# Shaping a nanobody against profilin

Our target is profilin from *Caulochytrium protostelioides*: MNDLLNEGLLATKNIRHAAIVRRKDGAVKVMSPGNPFASKDFKMIEETFALADKTTPPTCGEPGFRFNDSKYTLVRCDDESIYAKNGKAGVVVTKTPQFYVAATYTTSMHASIAVEAVEKLSDYLRTKAAKSGS

We start from this nanobody: QVQLVESGGGLVQAGGSLRLSCAASGYTSSIAWMGWYRQAPGKERELVAGIKSLGSSIYYADSVKGRFTISRDNAKNTVYLQMNSLKPEDTAVYYCAAMGYADLEKLYWGQGTQVTVSS

Modelled complex:
């Protein structure tokens, strides 16, 4: 779990903070050093995905997204992903059967690299879950 | 950055089938989502189906559910729209669209392919 976060996410040098969080109870399985991730961030993720399940197009509505004590505007969400930004900075959260993978990036980082890295890690976790399940 | 080329449109009788293809080229590692829109004469462009490059999220408009199937081939950076049980009201120009990770608010568009379903 720690190697996945380090090699898959932090090694890109385009992620400020990352966490892998168990969906059923919000337990942080691993996170970047100094990550301010808290229970209010888990609640925000849960509430946002609840709204995304009702919006089937690749865009989502107006509610704000407060994360790691910062405010973002939701850009897009669906049943597997939340994308929010504040200028060039942003946050991406992906949902797998067992985990959320969440990461932030700063204005000096490349959003496309950060977002794609999180999506790839989550797709890997989905593949691992499918194999272990049968 | 991303260039989209549609193919597979044409004339078909009601009840028939067509398969549309959209190949993406350029900086394709930046593609997060691809989909199909359509625009009939005198109507607004509407989202028909969409698929993420990673994950399993798929969208269909209610008017095409059960008749149309979207799929992807990541090795070819291509998405497909299998259109079965076609109706005259499916007649439209079909546009491929893509969204990149760098700007999740913007769509790149293909030039469109005509689908005509005769009664």
């Amino acid at each position: 779990m720690n190697d996945l976060l380090n090699e898959g996410l932090l090694a890109t040098k385009n992620i400020r903070h990352a966490a892998i969080v168990r969906r059923k109870d919000g337990a942080v399985k691993v996170m970047s050093p100094g990550n301010p991730f808290a229970s209010k961030d888990f609640k925000m993720i849960e509430e946002t995905f609840a709204l995304a399940d009702k919006t089937t197009p690749p865009t989502c509505g107006e509610p704000g997204f407060r994360f790691n004590d910062s405010k973002y505007t939701l850009v897009r969400c669906d049943d597997e992903s939340i994308y929010a930004k504040n200028g060039k900075a942003g946050v991406v959260v992906t949902k797998t059967p067992q985990f959320y993978v969440a990461a932030t990036y700063t204005t000096s980082m490349h959003a496309s690299i950060a977002v794609e890295a999180v999506e790839k890690l989550s797709d890997y976790l989905r593949t691992k879950a499918a194999k272990s399940g049968s | 950055q991303v260039q989209l080329v549609e193919s597979g449109g044409g004339l078909v009788q009601a009840g028939g089938s067509l398969r549309l293809s959209c190949a993406a080229s350029g900086y394709t590692s930046s593609i997060a989502w691809m989909g199909w829109y359509r625009q009939a004469p005198g109507k607004e462009r509407e989202l028909v189906a969409g698929i993420k490059s990673l994950g399993s999220s798929i969208y269909y408009a209610d008017s095409v559910k059960g008749r149309f199937t979207i799929s992807r081939d990541n090795a070819k950076n291509t998405v497909y729209l299998q259109m079965n049980s076609l109706k005259p009201e499916d007649t439209a120009v079909y546009y491929c669209a893509a969204m990149g990770y760098a700007d999740l608010e913007k769509l790149y568009w293909g030039q469109g392919t005509q689908v005509t379903v005769s009664s």

The site combines a target helix spanning S112 to R126, strands carrying V75, R76, D78 and Y83, an acidic turn at D79 and E80, and a loop around P57. Numbering is sequential along each chain, not by an antibody scheme. Every structure and binding effect here is computed, not measured.

## CDR2, the acidic turn and the helix

Let's begin with S57Y. The binder's S57 hydrogen-bonds to target D79 and, through the backbone, to E80. Binding-wise, the variant is predicted to be essentially unchanged. Tyrosine keeps the backbone bond and trades the other for packing against D78, D79 and E80, apparently an even exchange. The starting sequence remains our working design.

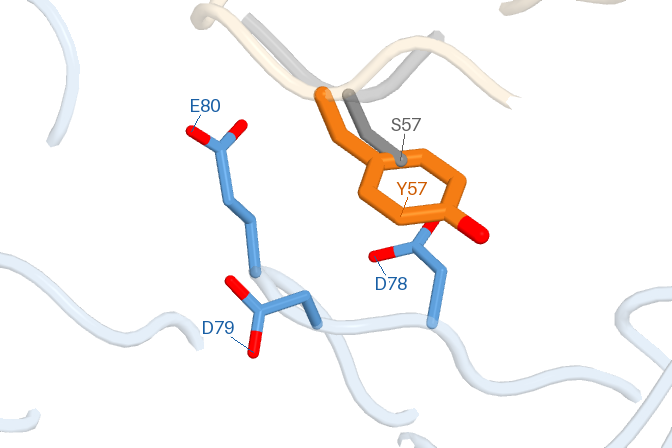
S57Y beside target D78, D79 and E80, with the old side chain gray, the new one orange and target residues blue. These views use one predicted model apiece and draw its polar contacts as dashes; the discussion ignores those that don't recur across predictions.

Next comes G55P/Y59M/L104D. The G55 backbone bonds to target D123, Y59 grazes target T56, and L104 in CDR3 rests on target Y83. With these mutations, binding would probably be severely compromised. No reliable complex emerges. Proline may distort CDR2, or aspartate may suit the aromatic contact poorly, but we cannot separate them.

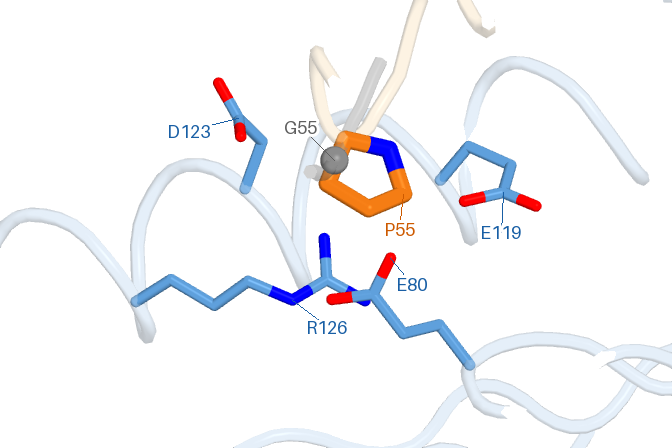
G55P near target E80, E119, D123 and R126.

Now take W33L/L54K. W33 in CDR1 brushes target R76, while L54 lies against target E119 and K120. In this variant, the modelled bond with the target is far weaker than in the working design. The binder has no dependable placement, so contacts cannot tell us why.

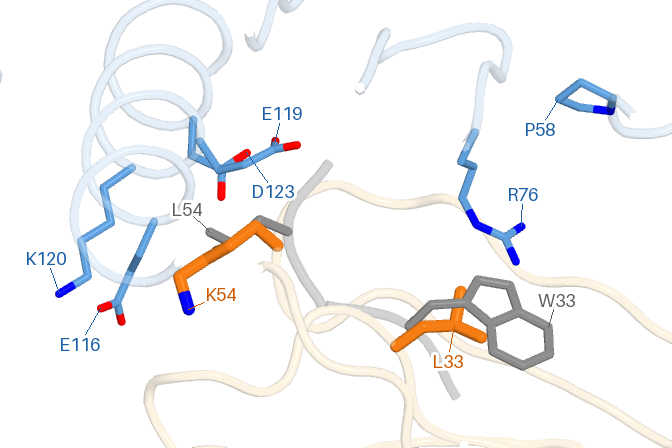
L54K and W33L with target R76, E116, E119, K120 and D123.

What about L54F alone, replacing that same leucine on the helix? It yields a binder expected to grip the target more firmly. The ring spans target E116, E119, K120 and D123. Binder S30 gains a hydrogen bond to E116, although binder K52 loses its salt bridge to E119. Charged side chains have nonpolar stems, and covering them better probably helps. We carry L54F forward.

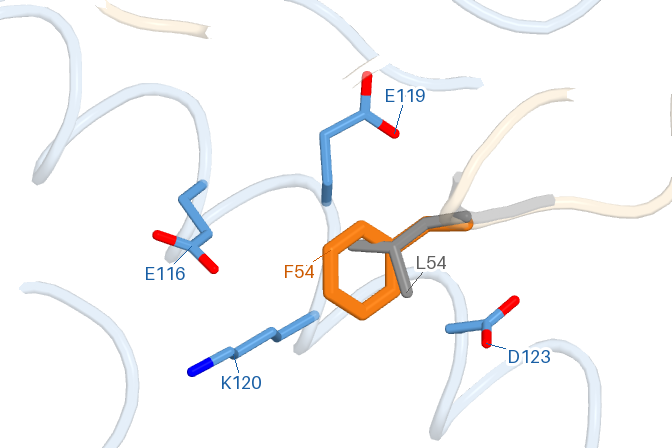
L54F against target E116, E119, K120 and D123.

S30G/F54I replaces both that ring and the serine bonded to target E116. Predicted binding stays about the same. The E116 contacts vanish, as does the bond from binder G55 to target D123, but isoleucine still covers E119, K120 and D123, and the K52 bridge returns. These changes may offset one another, so a ring seems not to be essential. We keep S30 and F54.

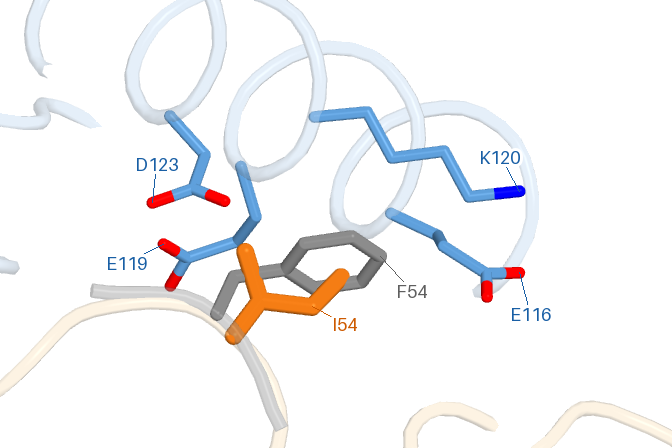
F54I beside target E116, E119, K120 and D123.

## Across the strands and their neighbours

A32Y/S57R/Y101F involves all three CDRs. A32 has no stable partner, S57 bonds to the acidic turn, and Y101 lies along target S112, V115, E116 and E119. Were we to adopt these mutations, binding would probably suffer. Y32 reaches target P58, R76 and Y83, and R57 forms a salt bridge with D79. But the E80 bonds disappear, F101 touches only S112 and V115, and binder S30, Y59 and E105 lose contacts. The added bulk may shift the whole binder.

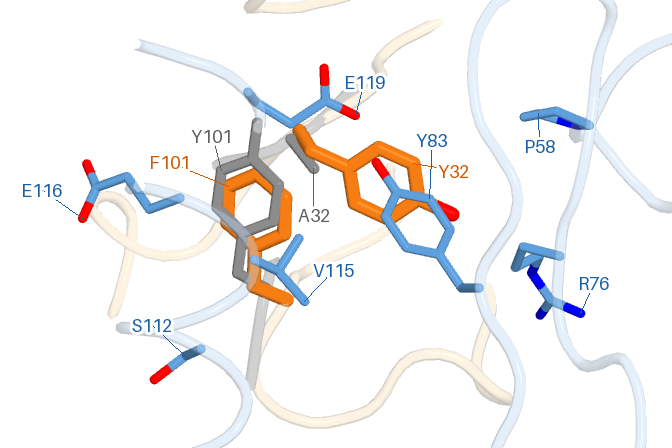
Y101F and A32Y with target P58, R76, Y83, S112 and V115.

G55D changes only the glycine whose backbone bonds to target D123. Here the computed attachment is far weaker than in the working design, and no convincing pose is found. Aspartate would bring negative charge near target E80 and D123, and the loop may also need glycine's backbone freedom.

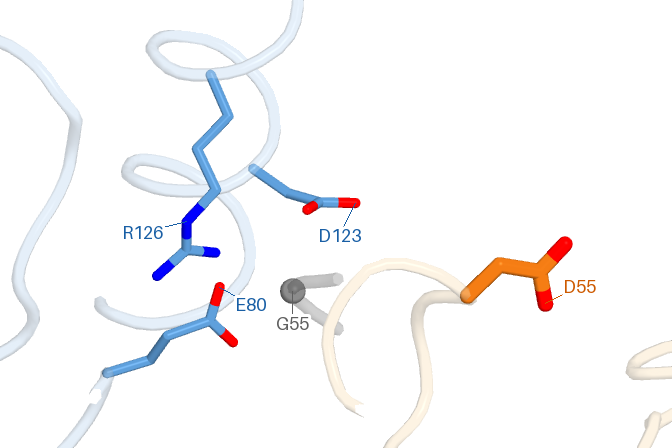
G55D laid onto the earlier design's pose, near target E80, D123 and R126.

Consider K52F/F54S/G55Q. K52 makes a salt bridge to target D78 and a hydrogen bond to S81, while F54 and G55 meet the helix. The resulting binder is predicted to hold much less firmly, with no settled orientation. Losing the charge pair, the ring and the glycine together plausibly dismantles the CDR2 contact.

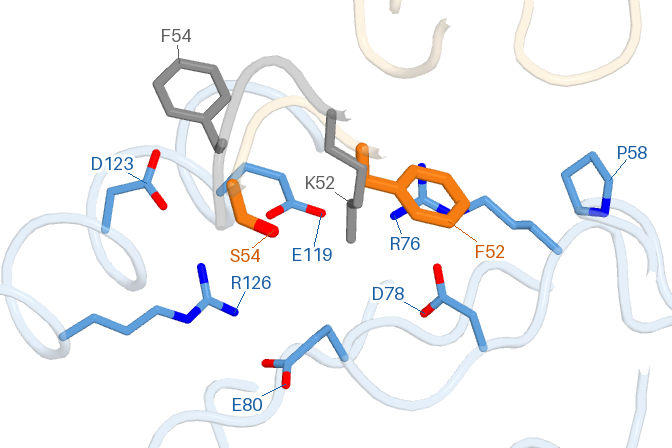
K52F and F54S with target R76, D78, E80, E119 and D123.

K52H/F54L/E105D replaces the same lysine and ring, and shortens E105, which leans on target V75 from CDR3. Binding-wise, this variant is modelled as badly impaired, and its placement is uncertain. Leucine at 54 was workable at the start, so I suspect the other mutations contribute. Histidine, shorter and mostly neutral, would struggle to replace lysine opposite target D78.

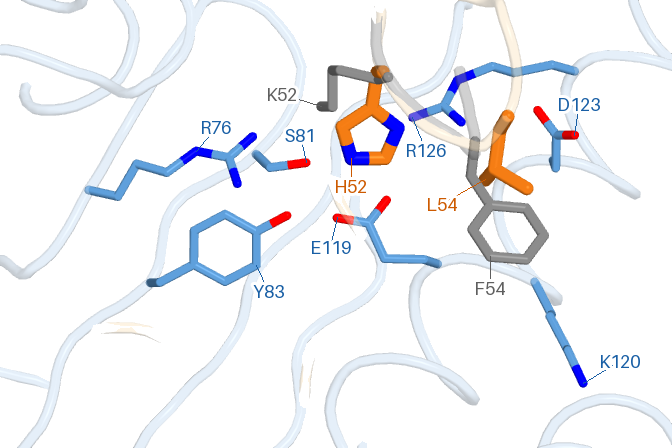
K52H and F54L laid onto the earlier design's pose, near target S81, Y83, E119 and K120.

## CDR3 and its partners

E105M changes just that glutamate beside target V75. With this mutation, binding would probably be greatly compromised. Methionine still touches V75, so the contacts don't explain it. Perhaps the negative charge matters, with target K85 nearby.

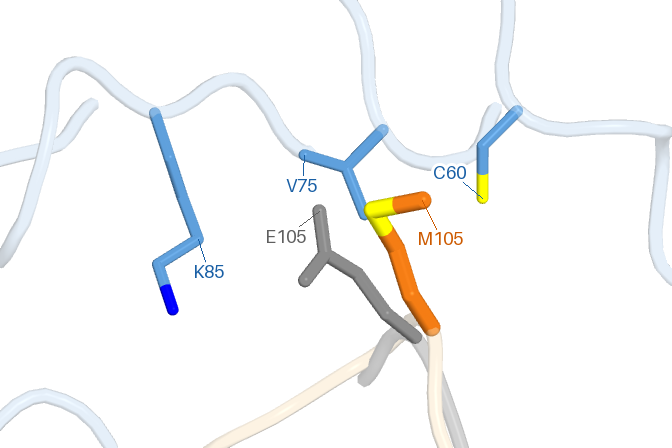
E105M beside target C60, V75 and K85.

F54I/L104W/E105L alters the ring on the helix, the leucine on target Y83 and V115, and the glutamate on V75. The expected bond with the target is far weaker than the working design's, and no trustworthy complex forms. Isoleucine at 54 was tolerated earlier, which points toward crowding by tryptophan or, again, the missing glutamate.

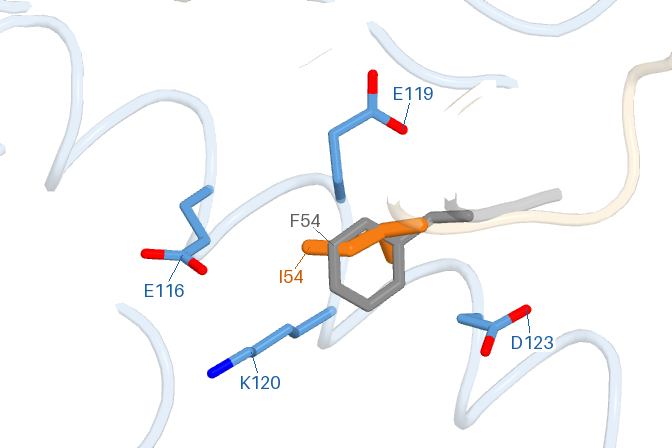
F54I with target E116, E119, K120 and D123.

Now S56T/Y101F. S56 in CDR2 holds target E80 through backbone and side-chain hydrogen bonds, and Y101 covers the helix from S112 to E119. This pair yields a binder predicted to grip more firmly. Both positions keep their contacts, leaving the cause open. Threonine may stiffen the loop, or phenylalanine may spare the cost of burying a hydroxyl. Both join the working design.

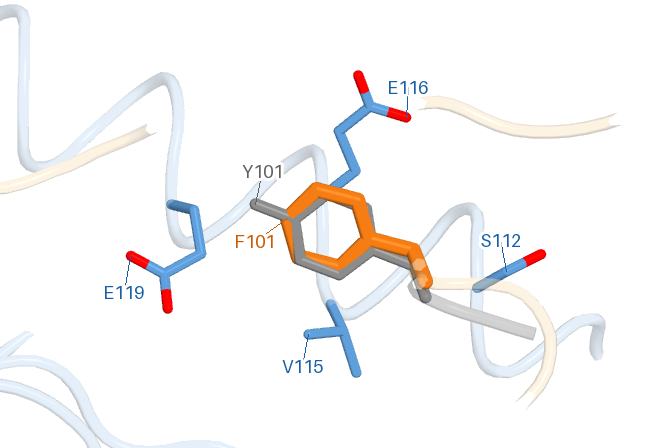
Y101F along target S112, V115, E116 and E119.

## From the helix to target R76

In F54Y/Y59F/M99I, the original residues sit on the target's helix, T55 and R76, respectively. Computed binding is improved. Y54 preserves the packing and adds a hydrogen bond to target E116, while F59 and I99 keep their partners and binder L107 loses touch with target P57. The new bond is an appealing explanation, though nothing isolates it. We keep all three.

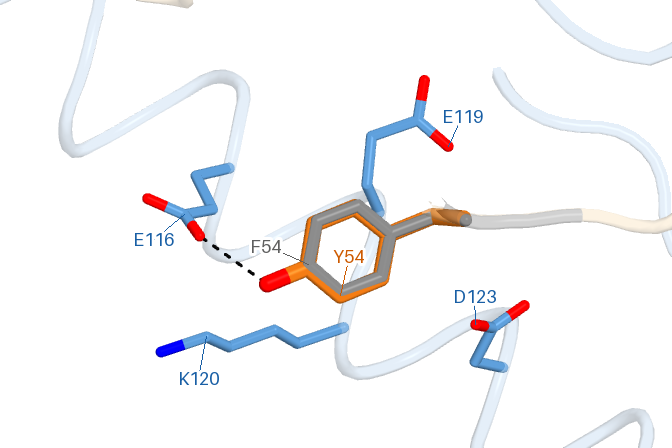
F54Y against target E116, E119, K120 and D123.

Y54S/S57L/L104D replaces that tyrosine, the serine bonded to target D79 and E80, and the leucine on target Y83. If we made these changes, binding would probably fall sharply. There is no credible pose to inspect, but serine offers little packing surface, leucine's side chain cannot hydrogen-bond, and aspartate is a poor match for an aromatic face. Any of these could contribute.

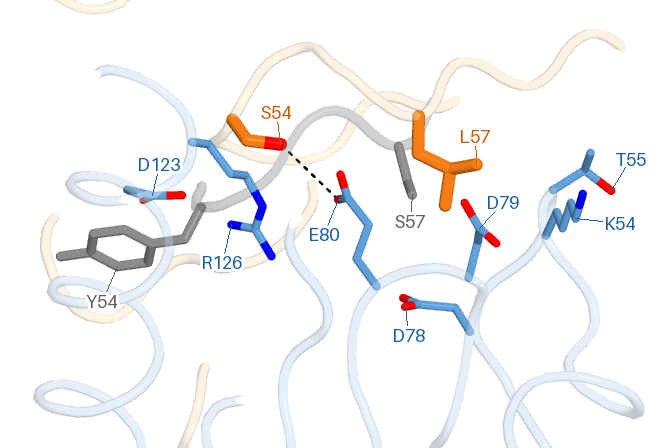
Y54S and S57L with target D78, D79, E80, D123 and R126.

A32N returns to the CDR1 alanine that lacks a steady partner. In this variant, the predicted bond with the target is stronger than in the working design. Asparagine hydrogen-bonds to target R76 and Y83, and binder K52 regains its bridge to E119. A compact polar side chain seems to reach the strands without the disturbance tyrosine may have caused. We keep it.

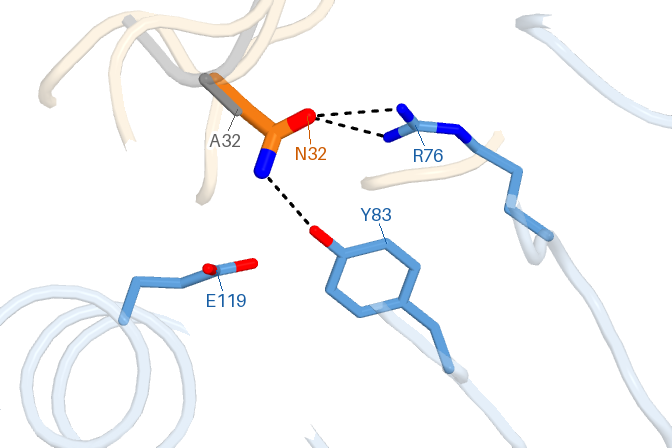
A32N with target R76, Y83 and E119.

## The whole interface

The best design carries A32N/L54Y/S56T/Y59F/M99I/Y101F and is predicted to bind far better than the start, in a confidently modelled complex: QVQLVESGGGLVQAGGSLRLSCAASGYTSSINWMGWYRQAPGKERELVAGIKSYGTSIFYADSVKGRFTISRDNAKNTVYLQMNSLKPEDTAVYYCAAIGFADLEKLYWGQGTQVTVSS

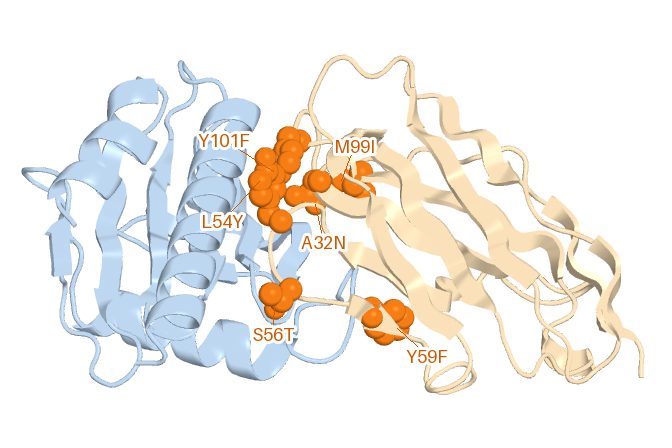
The final complex, with the target pale blue, the binder pale orange and side chains that differ from the start as orange spheres.

So what does this profilin want? In CDR2, the predictions favor lysine at 52 for target D78 and E119, and a substantial side chain at 54 across the helix, tyrosine in our best design. They favor glycine at 55 and small hydroxyl residues at 56 and 57 for the acidic turn.

Elsewhere on the binder, they favor asparagine at 32 for target R76 and Y83, an aromatic ring at 101 along the helix, leucine at 104 and glutamate at 105. Nonpolar residues fit at 59 and 99.

The clearest things to avoid are aspartate at 55 and methionine at 105. Replacing K52 or L104, shrinking 54 to serine, and the pairs W33L/L54K and A32Y/S57R also look risky, though that evidence comes only from combined mutations.